Interviewer: What is the target, and where is the site?

Designer: It is a DUF7674 domain-containing protein from Bacillaceae, and the binder is a nanobody set against a mostly helical surface. The structures are computed rather than measured, so every effect on binding is a prediction.

Interviewer: The target sequence is: MITKQNVIPLLKEACPSFEPSEEVDLNDKDELQHELSRVAGHLISLEYNGQLQREPDVFEAIEQLYIEGEADVKEAVTTGLFQAMHEMIIDQQISPEEIGMLLKPHSLKWWKTIDHFSENSGEQ

The starting nanobody is: EVQLVESGGGLVQPGRSLTLSCAASGFTLSNLFVGWYRQAPGKQRELVAAITGNRTNYADSVKGRFTISRDNAKNSIYLQMNSLRPEDTALYYCAALVPRELAMYWGQGTQVTVSS

Predicted structure:
Amino acid sequence: MITKQNVIPLLKEACPSFEPSEEVDLNDKDELQHELSRVAGHLISLEYNGQLQREPDVFEAIEQLYIEGEADVKEAVTTGLFQAMHEMIIDQQISPEEIGMLLKPHSLKWWKTIDHFSENSGEQ
Amino acid sequence: EVQLVESGGGLVQPGRSLTLSCAASGFTLSNLFVGWYRQAPGKQRELVAAITGNRTNYADSVKGRFTISRDNAKNSIYLQMNSLRPEDTALYYCAALVPRELAMYWGQGTQVTVSS
Repeated sequence: MITKQNVIPLLKEACPSFEPSEEVDLNDKDELQHELSRVAGHLISLEYNGQLQREPDVFEAIEQLYIEGEADVKEAVTTGLFQAMHEMIIDQQISPEEIGMLLKPHSLKWWKTIDHFSENSGEQ
Repeated sequence: EVQLVESGGGLVQPGRSLTLSCAASGFTLSNLFVGWYRQAPGKQRELVAAITGNRTNYADSVKGRFTISRDNAKNSIYLQMNSLRPEDTALYYCAALVPRELAMYWGQGTQVTVSS
């Protein structure tokens, strides 16, 4: 099982261009969630520049987090990483399908679930 | 252990209002993705309204007439349905995504029938 403290190191190994924050308590739920939103921003920036499809290791790492992650890791990936990415693609006019085409089966299922809740989104 | 229980459905005349309620037990709804879906006879289940983070989403067919809200103190969500039309007739389901379990939970549904 993958634990909270291992989430960011695993993502950094898979996506070396991401620069982790210094002095983050990865065992703290809020700090991990914030750091994952920074990963989200990095990945969406890569997609905007047409470079995300060149990072296949990051999609395998995300898949492993959904398969092998503890309950709080699965929660953090969904609410910190995927939710943040989904909100950012709205602002960048990137379709959810463009991200979904890069995901592996388990992570794709949950990406589509988030997208289903967000369909026709635009107002608070 | 985990339950979503809807209430508030019924038979109403066109143009009238109803409030649906959904109470959660066995887990906390705060900060989850929560929403209302409906399924009319012979149709696919469709999203009606949802709360995701600090955003609300509505199906185009209900915008301006329906309002979703969440009361964290009562661990409940609501759907205020105004200006009801016959095409709003459906079985209405409460749903929540629980990321810790990678699970989508559904209530049993509450029937709304809009008819003269």

Numbering runs sequentially along each chain, not by an antibody scheme, and "the parent" means the best design so far. Take glycine in place of the binder's Ala50, a CDR2 residue resting on target Phe117. Could that weaken the interaction?

Designer: Unlikely; it should stay similar, and the parent stands. Glycine loses the contact, but the binder's framework Tyr37 now meets Phe117, which may compensate.

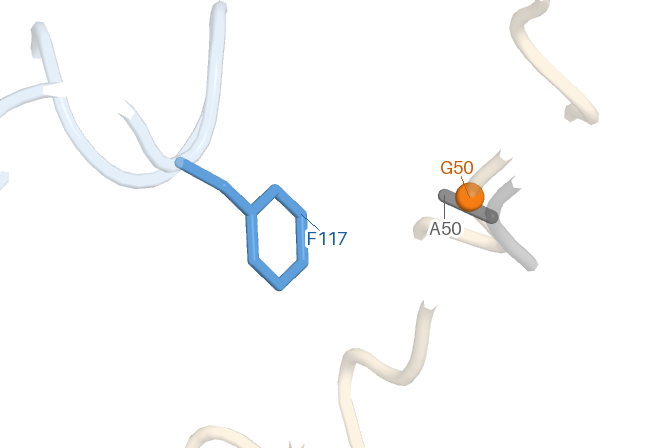
Glycine in place of Ala50 near target Phe117, with the old side chain gray, the new residue orange and the target blue. The close-ups each come from a single predicted structure, whose polar contacts are dashed; the description keeps to bonds found in a majority of the models.

Interviewer: In CDR2, Arg55 grazes target Glu87, Ile90 and Ser121, while Asn57 hydrogen-bonds to Ser121. Do leucine in place of Arg55 and aspartate in place of Asn57 make a gain-of-binding variant?

Designer: No, it is predicted to lose binding, with no reliable pose. The shift toward negative charge may suit this acidic neighborhood poorly, but neither mutation can be singled out.

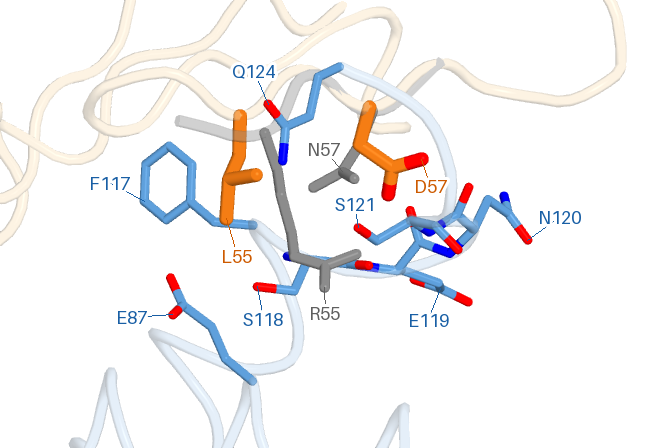
Leucine and aspartate in place of Arg55 and Asn57, overlaid on the parent's pose near target Glu87, Glu119 and Ser121.

Interviewer: Leu97 in CDR3 lies against target Trp110, Thr113 and Phe117. What affinity change is expected with phenylalanine in its place?

Designer: A large increase, and this variant becomes the parent. Phe97 keeps the same partners, and binder Asn57 adds a contact with target Glu119. The broader ring probably fills the space between the target's aromatic side chains better.

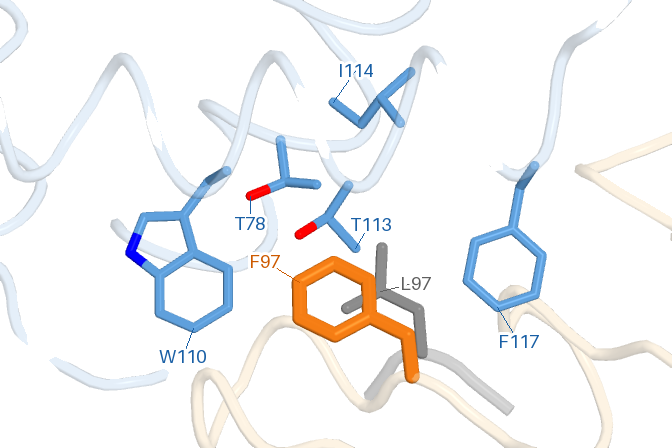
Phenylalanine in place of Leu97, near target Trp110, Thr113 and Phe117.

Interviewer: Asn57 now hydrogen-bonds to the target's Phe117 backbone and touches Ser118 and Glu119. Pro99 in CDR3 meets target Glu75 and Thr78. With serine in place of Asn57 and glutamate in place of Pro99, does the variant bind more tightly than the parent?

Designer: No, far less tightly in the prediction, and its placement is uncertain. Serine may fall short of the backbone, and glutamate may repel Glu75.

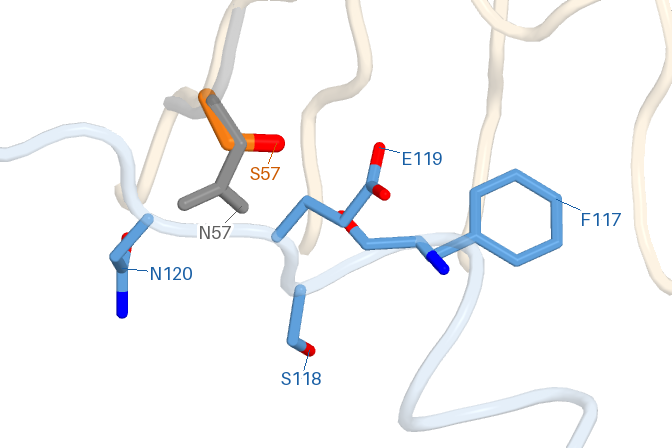
Serine in place of Asn57, overlaid on the parent's pose near target Phe117, Ser118 and Glu119.

Interviewer: Asn31 in CDR1 has no consistent target contact. Is binding enhanced by threonine in its place?

Designer: No, predicted binding is essentially unaltered, so the parent stays. Thr31 only brushes target Thr79. Binder Phe97 gains target Thr78 while framework Leu47 loses target Phe117, perhaps an even trade.

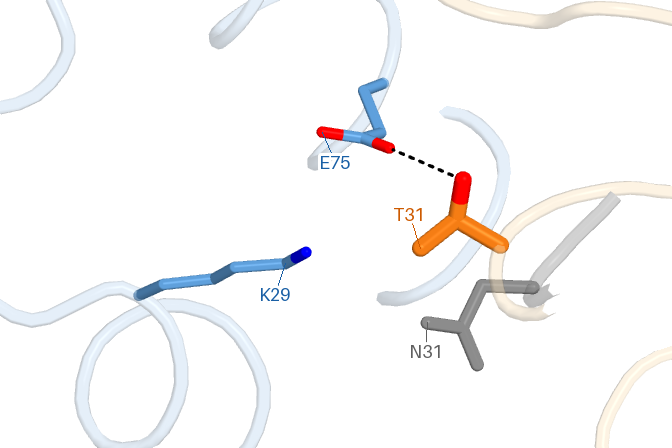
Threonine in place of Asn31, near target Lys29 and Glu75.

Interviewer: Gly35 in CDR1 just reaches target Phe117, and Leu102 in CDR3 nestles against target Tyr66, Lys74 and Trp110. Could leucine in place of Gly35, with glutamate in place of Leu102, weaken the interaction?

Designer: Yes, it is predicted to weaken greatly, leaving no dependable pose. Leucine may crowd Phe117, while glutamate would put a charge against aromatic rings.

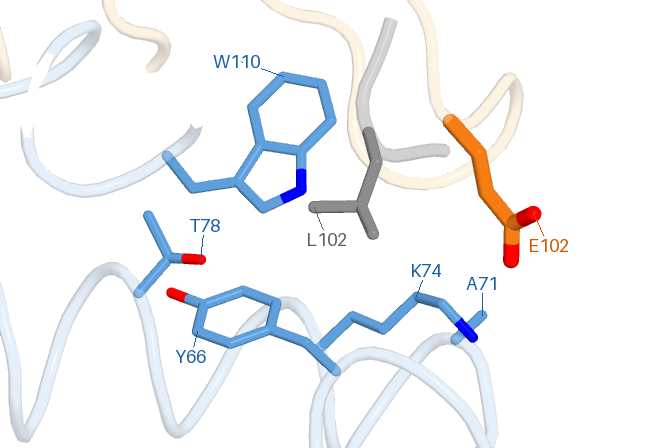
Glutamate in place of Leu102, overlaid on the parent's pose near target Tyr66, Lys74 and Trp110.

Interviewer: Consider histidine in place of Asn57, at the target's Phe117 backbone, and serine in place of Pro99, against target Glu75 and Thr78. Should that count as a gain of binding?

Designer: No, the computed loss is large, and no clear pose emerges. Histidine may fit poorly, or serine may loosen a loop that proline stiffens.

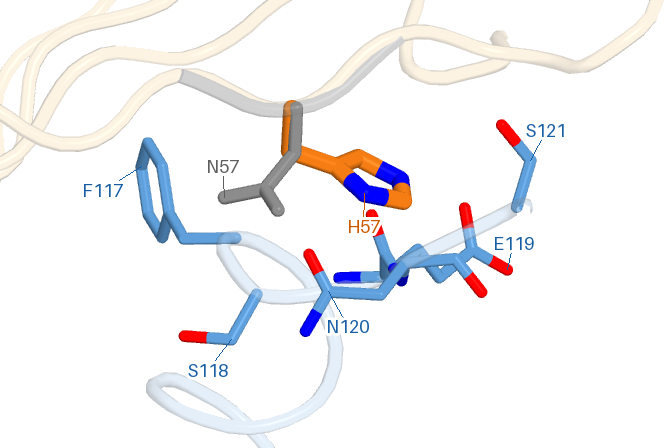
Histidine in place of Asn57, overlaid on the parent's pose near target Phe117, Ser118 and Glu119.

Interviewer: Ala50 and Thr52 in CDR2 both touch target Phe117. What affinity change is expected from aspartate in place of Ala50 and valine in place of Thr52?

Designer: A large decrease, without a trustworthy pose. Burying aspartate's charge against a nonpolar ring is a plausible cause, though this pair alone cannot show it.

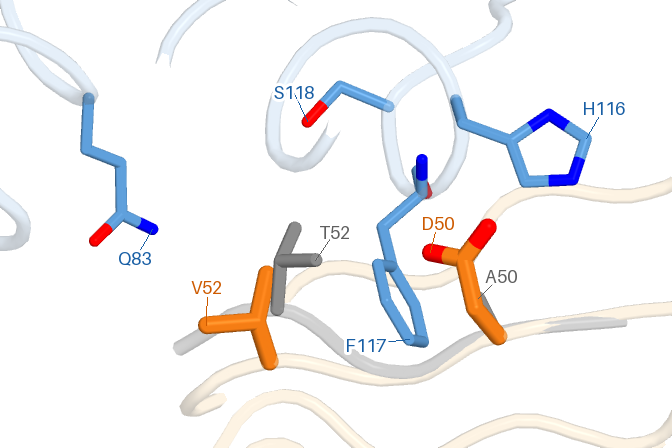
Aspartate and valine in place of Ala50 and Thr52, overlaid on the parent's pose near target Gln83 and Phe117.

Interviewer: With only glutamate in place of Pro99, beside target Glu75 and Thr78, does the variant bind more tightly than the parent?

Designer: No, it is modeled to bind far less tightly, with its position unresolved. This mutation is damaging by itself, probably through repulsion from Glu75, loss of proline's shape, or both.

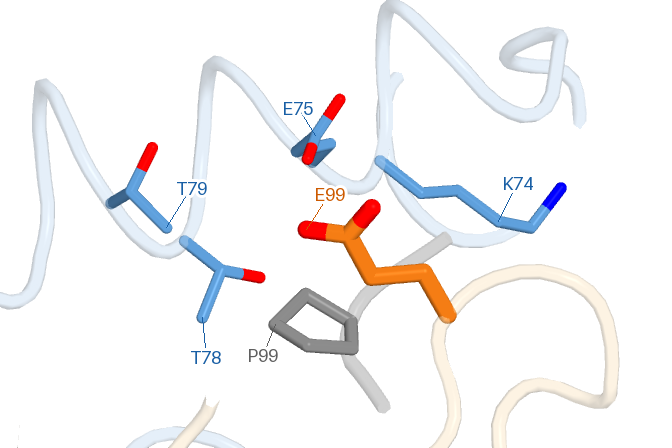
Glutamate in place of Pro99, overlaid on the parent's pose near target Glu75 and Thr78.

Interviewer: Phe33 in CDR1 contacts target Thr78, Gln83, Ile114 and Phe117. Arg100 in CDR3 touches target Ala71 and forms salt bridges with Asp72 and Glu75. Is binding enhanced by tyrosine in place of Phe33 and lysine in place of Arg100?

Designer: No, it is predicted to be essentially unchanged, and the parent remains. Tyr33 keeps the ring's contacts and adds a hydrogen bond to Gln83, while Lys100 bridges only to Asp72. Both may be tolerated, or their effects may cancel.

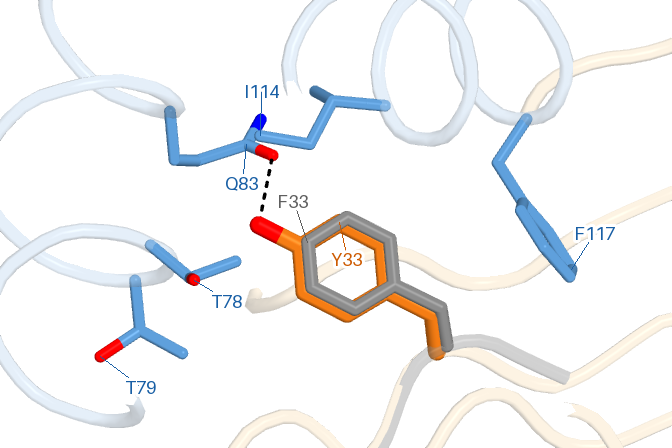
Tyrosine in place of Phe33, near target Thr78, Gln83, Ile114 and Phe117.

Interviewer: Could glutamate in place of Gly35, which skims target Phe117, weaken the interaction?

Designer: Yes, a severe weakening is expected, with no convincing pose. There is probably no room for a long, charged side chain beside that ring.

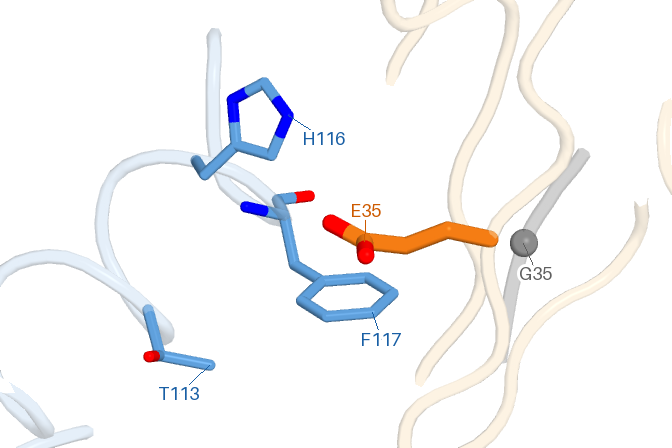
Glutamate in place of Gly35, overlaid on the parent's pose near target His116 and Phe117.

Interviewer: Should valine in place of Thr52 alone, against target Phe117, be considered a gain-of-binding variant?

Designer: Yes, it gains predicted binding and becomes the parent. Val52 keeps Phe117 and adds target Gln83, although binder Leu47 loses Phe117. Swapping a hydroxyl for a methyl likely suits the nonpolar ring. That also points to aspartate as the problem when the two are paired.

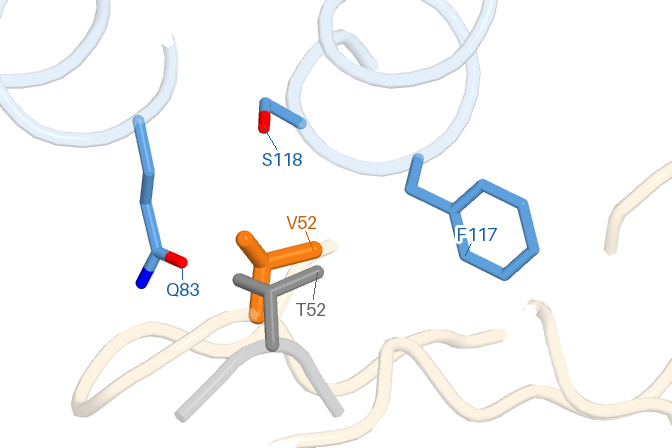
Valine in place of Thr52, near target Gln83 and Phe117.

Interviewer: Phe33 and Val52 now share target Gln83 and Phe117, and Phe33 also meets target Ile114. What affinity change is expected with histidine in place of Phe33 and leucine in place of Val52?

Designer: A large decrease. His33 retains its partners and hydrogen-bonds to Gln83, but Leu52 trades its own for target Ser118. Binder Leu47 loses target His116, while Phe97 gains target Thr78. Either the more polar ring or leucine's shape could be responsible.

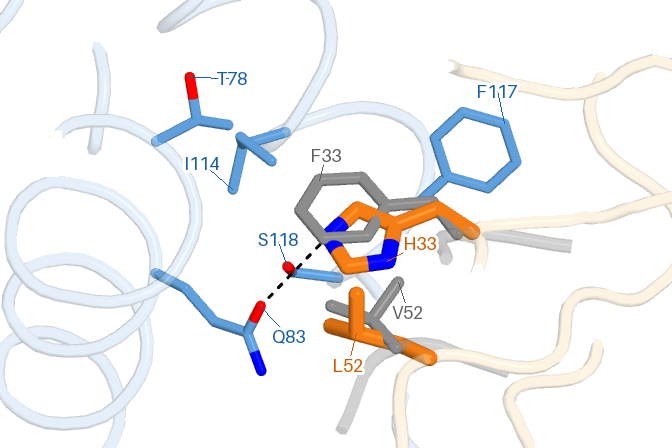
Histidine and leucine in place of Phe33 and Val52, near target Gln83, Phe117 and Ser118.

Interviewer: With valine in place of Phe33, at that same patch, does the variant bind more tightly than the parent?

Designer: No, far less tightly, as modeled. Val33 touches target Gln83 and Phe117 but misses Ile114. Among other shifts, binder Val52 loses Gln83 and Phe97 loses Phe117, which binder Tyr37 and Leu47 pick up. The large ring seems to organize the surrounding packing.

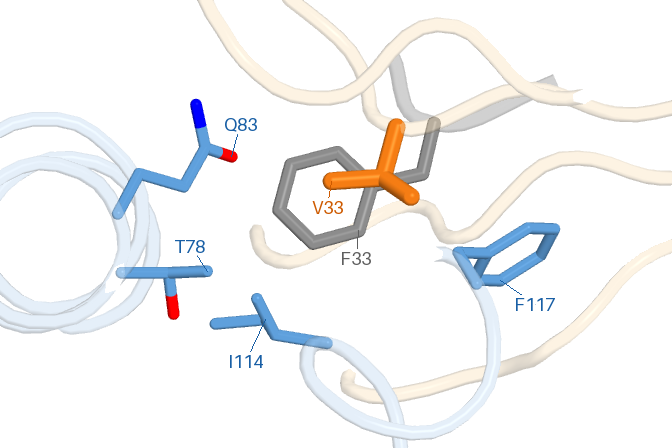
Valine in place of Phe33, near target Gln83, Ile114 and Phe117.

Interviewer: Gly53 in CDR2 has only glancing contact with target Gln83. Is binding enhanced by histidine in its place?

Designer: No, predicted binding is diminished, even though His53 settles against Gln83. The contacts don't explain it; perhaps the loop needs glycine's backbone freedom.

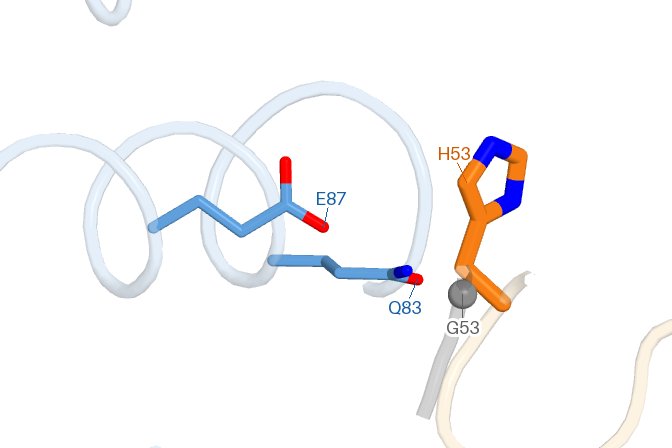
Histidine in place of Gly53, near target Gln83 and Glu87.

Interviewer: Could isoleucine in place of Leu102, which sits against target Tyr66, Lys74 and Trp110, weaken the interaction?

Designer: Yes, it is predicted to weaken sharply, and the pose becomes unreliable. The side chains are equally large and both nonpolar, so branching next to the backbone probably spoils the fit.

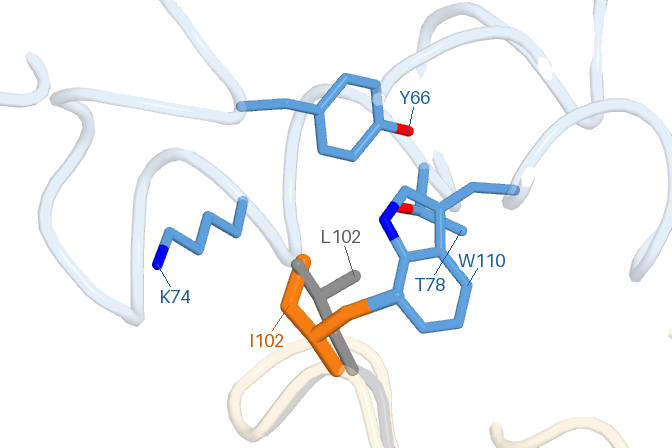
Isoleucine in place of Leu102, overlaid on the parent's pose near target Tyr66, Lys74 and Trp110.

Interviewer: Leu32 in CDR1 makes no lasting target contact. Does alanine in its place give a gain of binding?

Designer: Yes, a predicted gain, making this the parent. Ala32 also stays off the target, while binder Arg55 gains target Glu87 and Phe33 loses target Gln83. No direct contact explains the gain; the loop may settle differently.

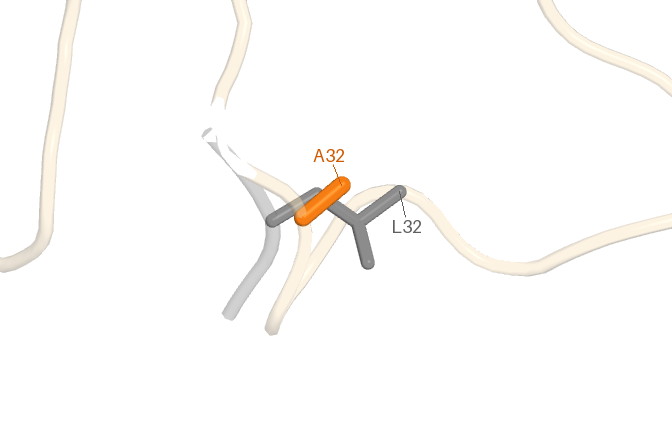
Alanine in place of Leu32, with no target residue near enough to draw.

Interviewer: In this parent, Asn31 hydrogen-bonds to target Glu75, and Val52 touches target Gln83 and Phe117. What affinity change is expected from threonine in place of Asn31 and isoleucine in place of Val52?

Designer: An increase, and both carry forward. Thr31 keeps the hydrogen bond, and Ile52 adds target Ile114 to valine's partners, although binder Arg100 loses its salt bridge to Glu75. Fuller nonpolar packing is a plausible reason, but neither mutation is isolated in this parent.

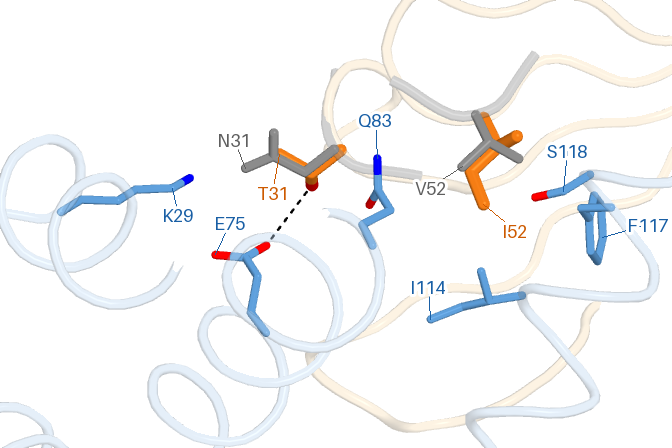
Threonine and isoleucine in place of Asn31 and Val52, near target Glu75, Gln83, Ile114 and Phe117.

Interviewer: Which design is best overall?

Designer: That last variant, carrying Thr31, Ala32, Ile52 and Phe97. Its interface is modeled with confidence, and it is predicted to bind far better than the start. Its sequence is: EVQLVESGGGLVQPGRSLTLSCAASGFTLSTAFVGWYRQAPGKQRELVAAIIGNRTNYADSVKGRFTISRDNAKNSIYLQMNSLRPEDTALYYCAAFVPRELAMYWGQGTQVTVSS

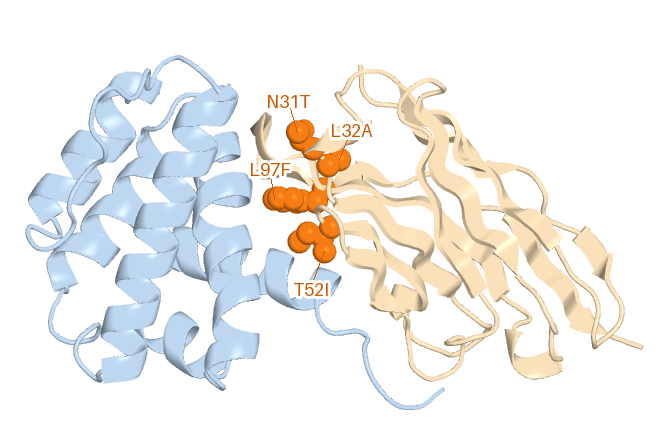
The final complex, with the target pale blue, the binder pale orange and side chains that differ from the start as orange spheres.

Interviewer: So what does this target want from a binder?

Designer: The predictions favor nonpolar packing around target Trp110, Ile114 and Phe117. On the binder, that means large aromatic rings at 33 and 97, a beta-branched hydrophobic residue at 52, and leucine rather than isoleucine at 102. They favor small residues at 32, 35, 50 and 53, and keeping Pro99. Around that core, binder Thr31 and Tyr37 hydrogen-bond to target Glu75 and His116 respectively, and a positive side chain at 100 pairs with target Asp72.

They argue against shrinking the binder's Phe33 to valine, and against putting acidic side chains beside the target's aromatic patch or its glutamates. Asn57 is safest kept, though its replacements appear only alongside other mutations.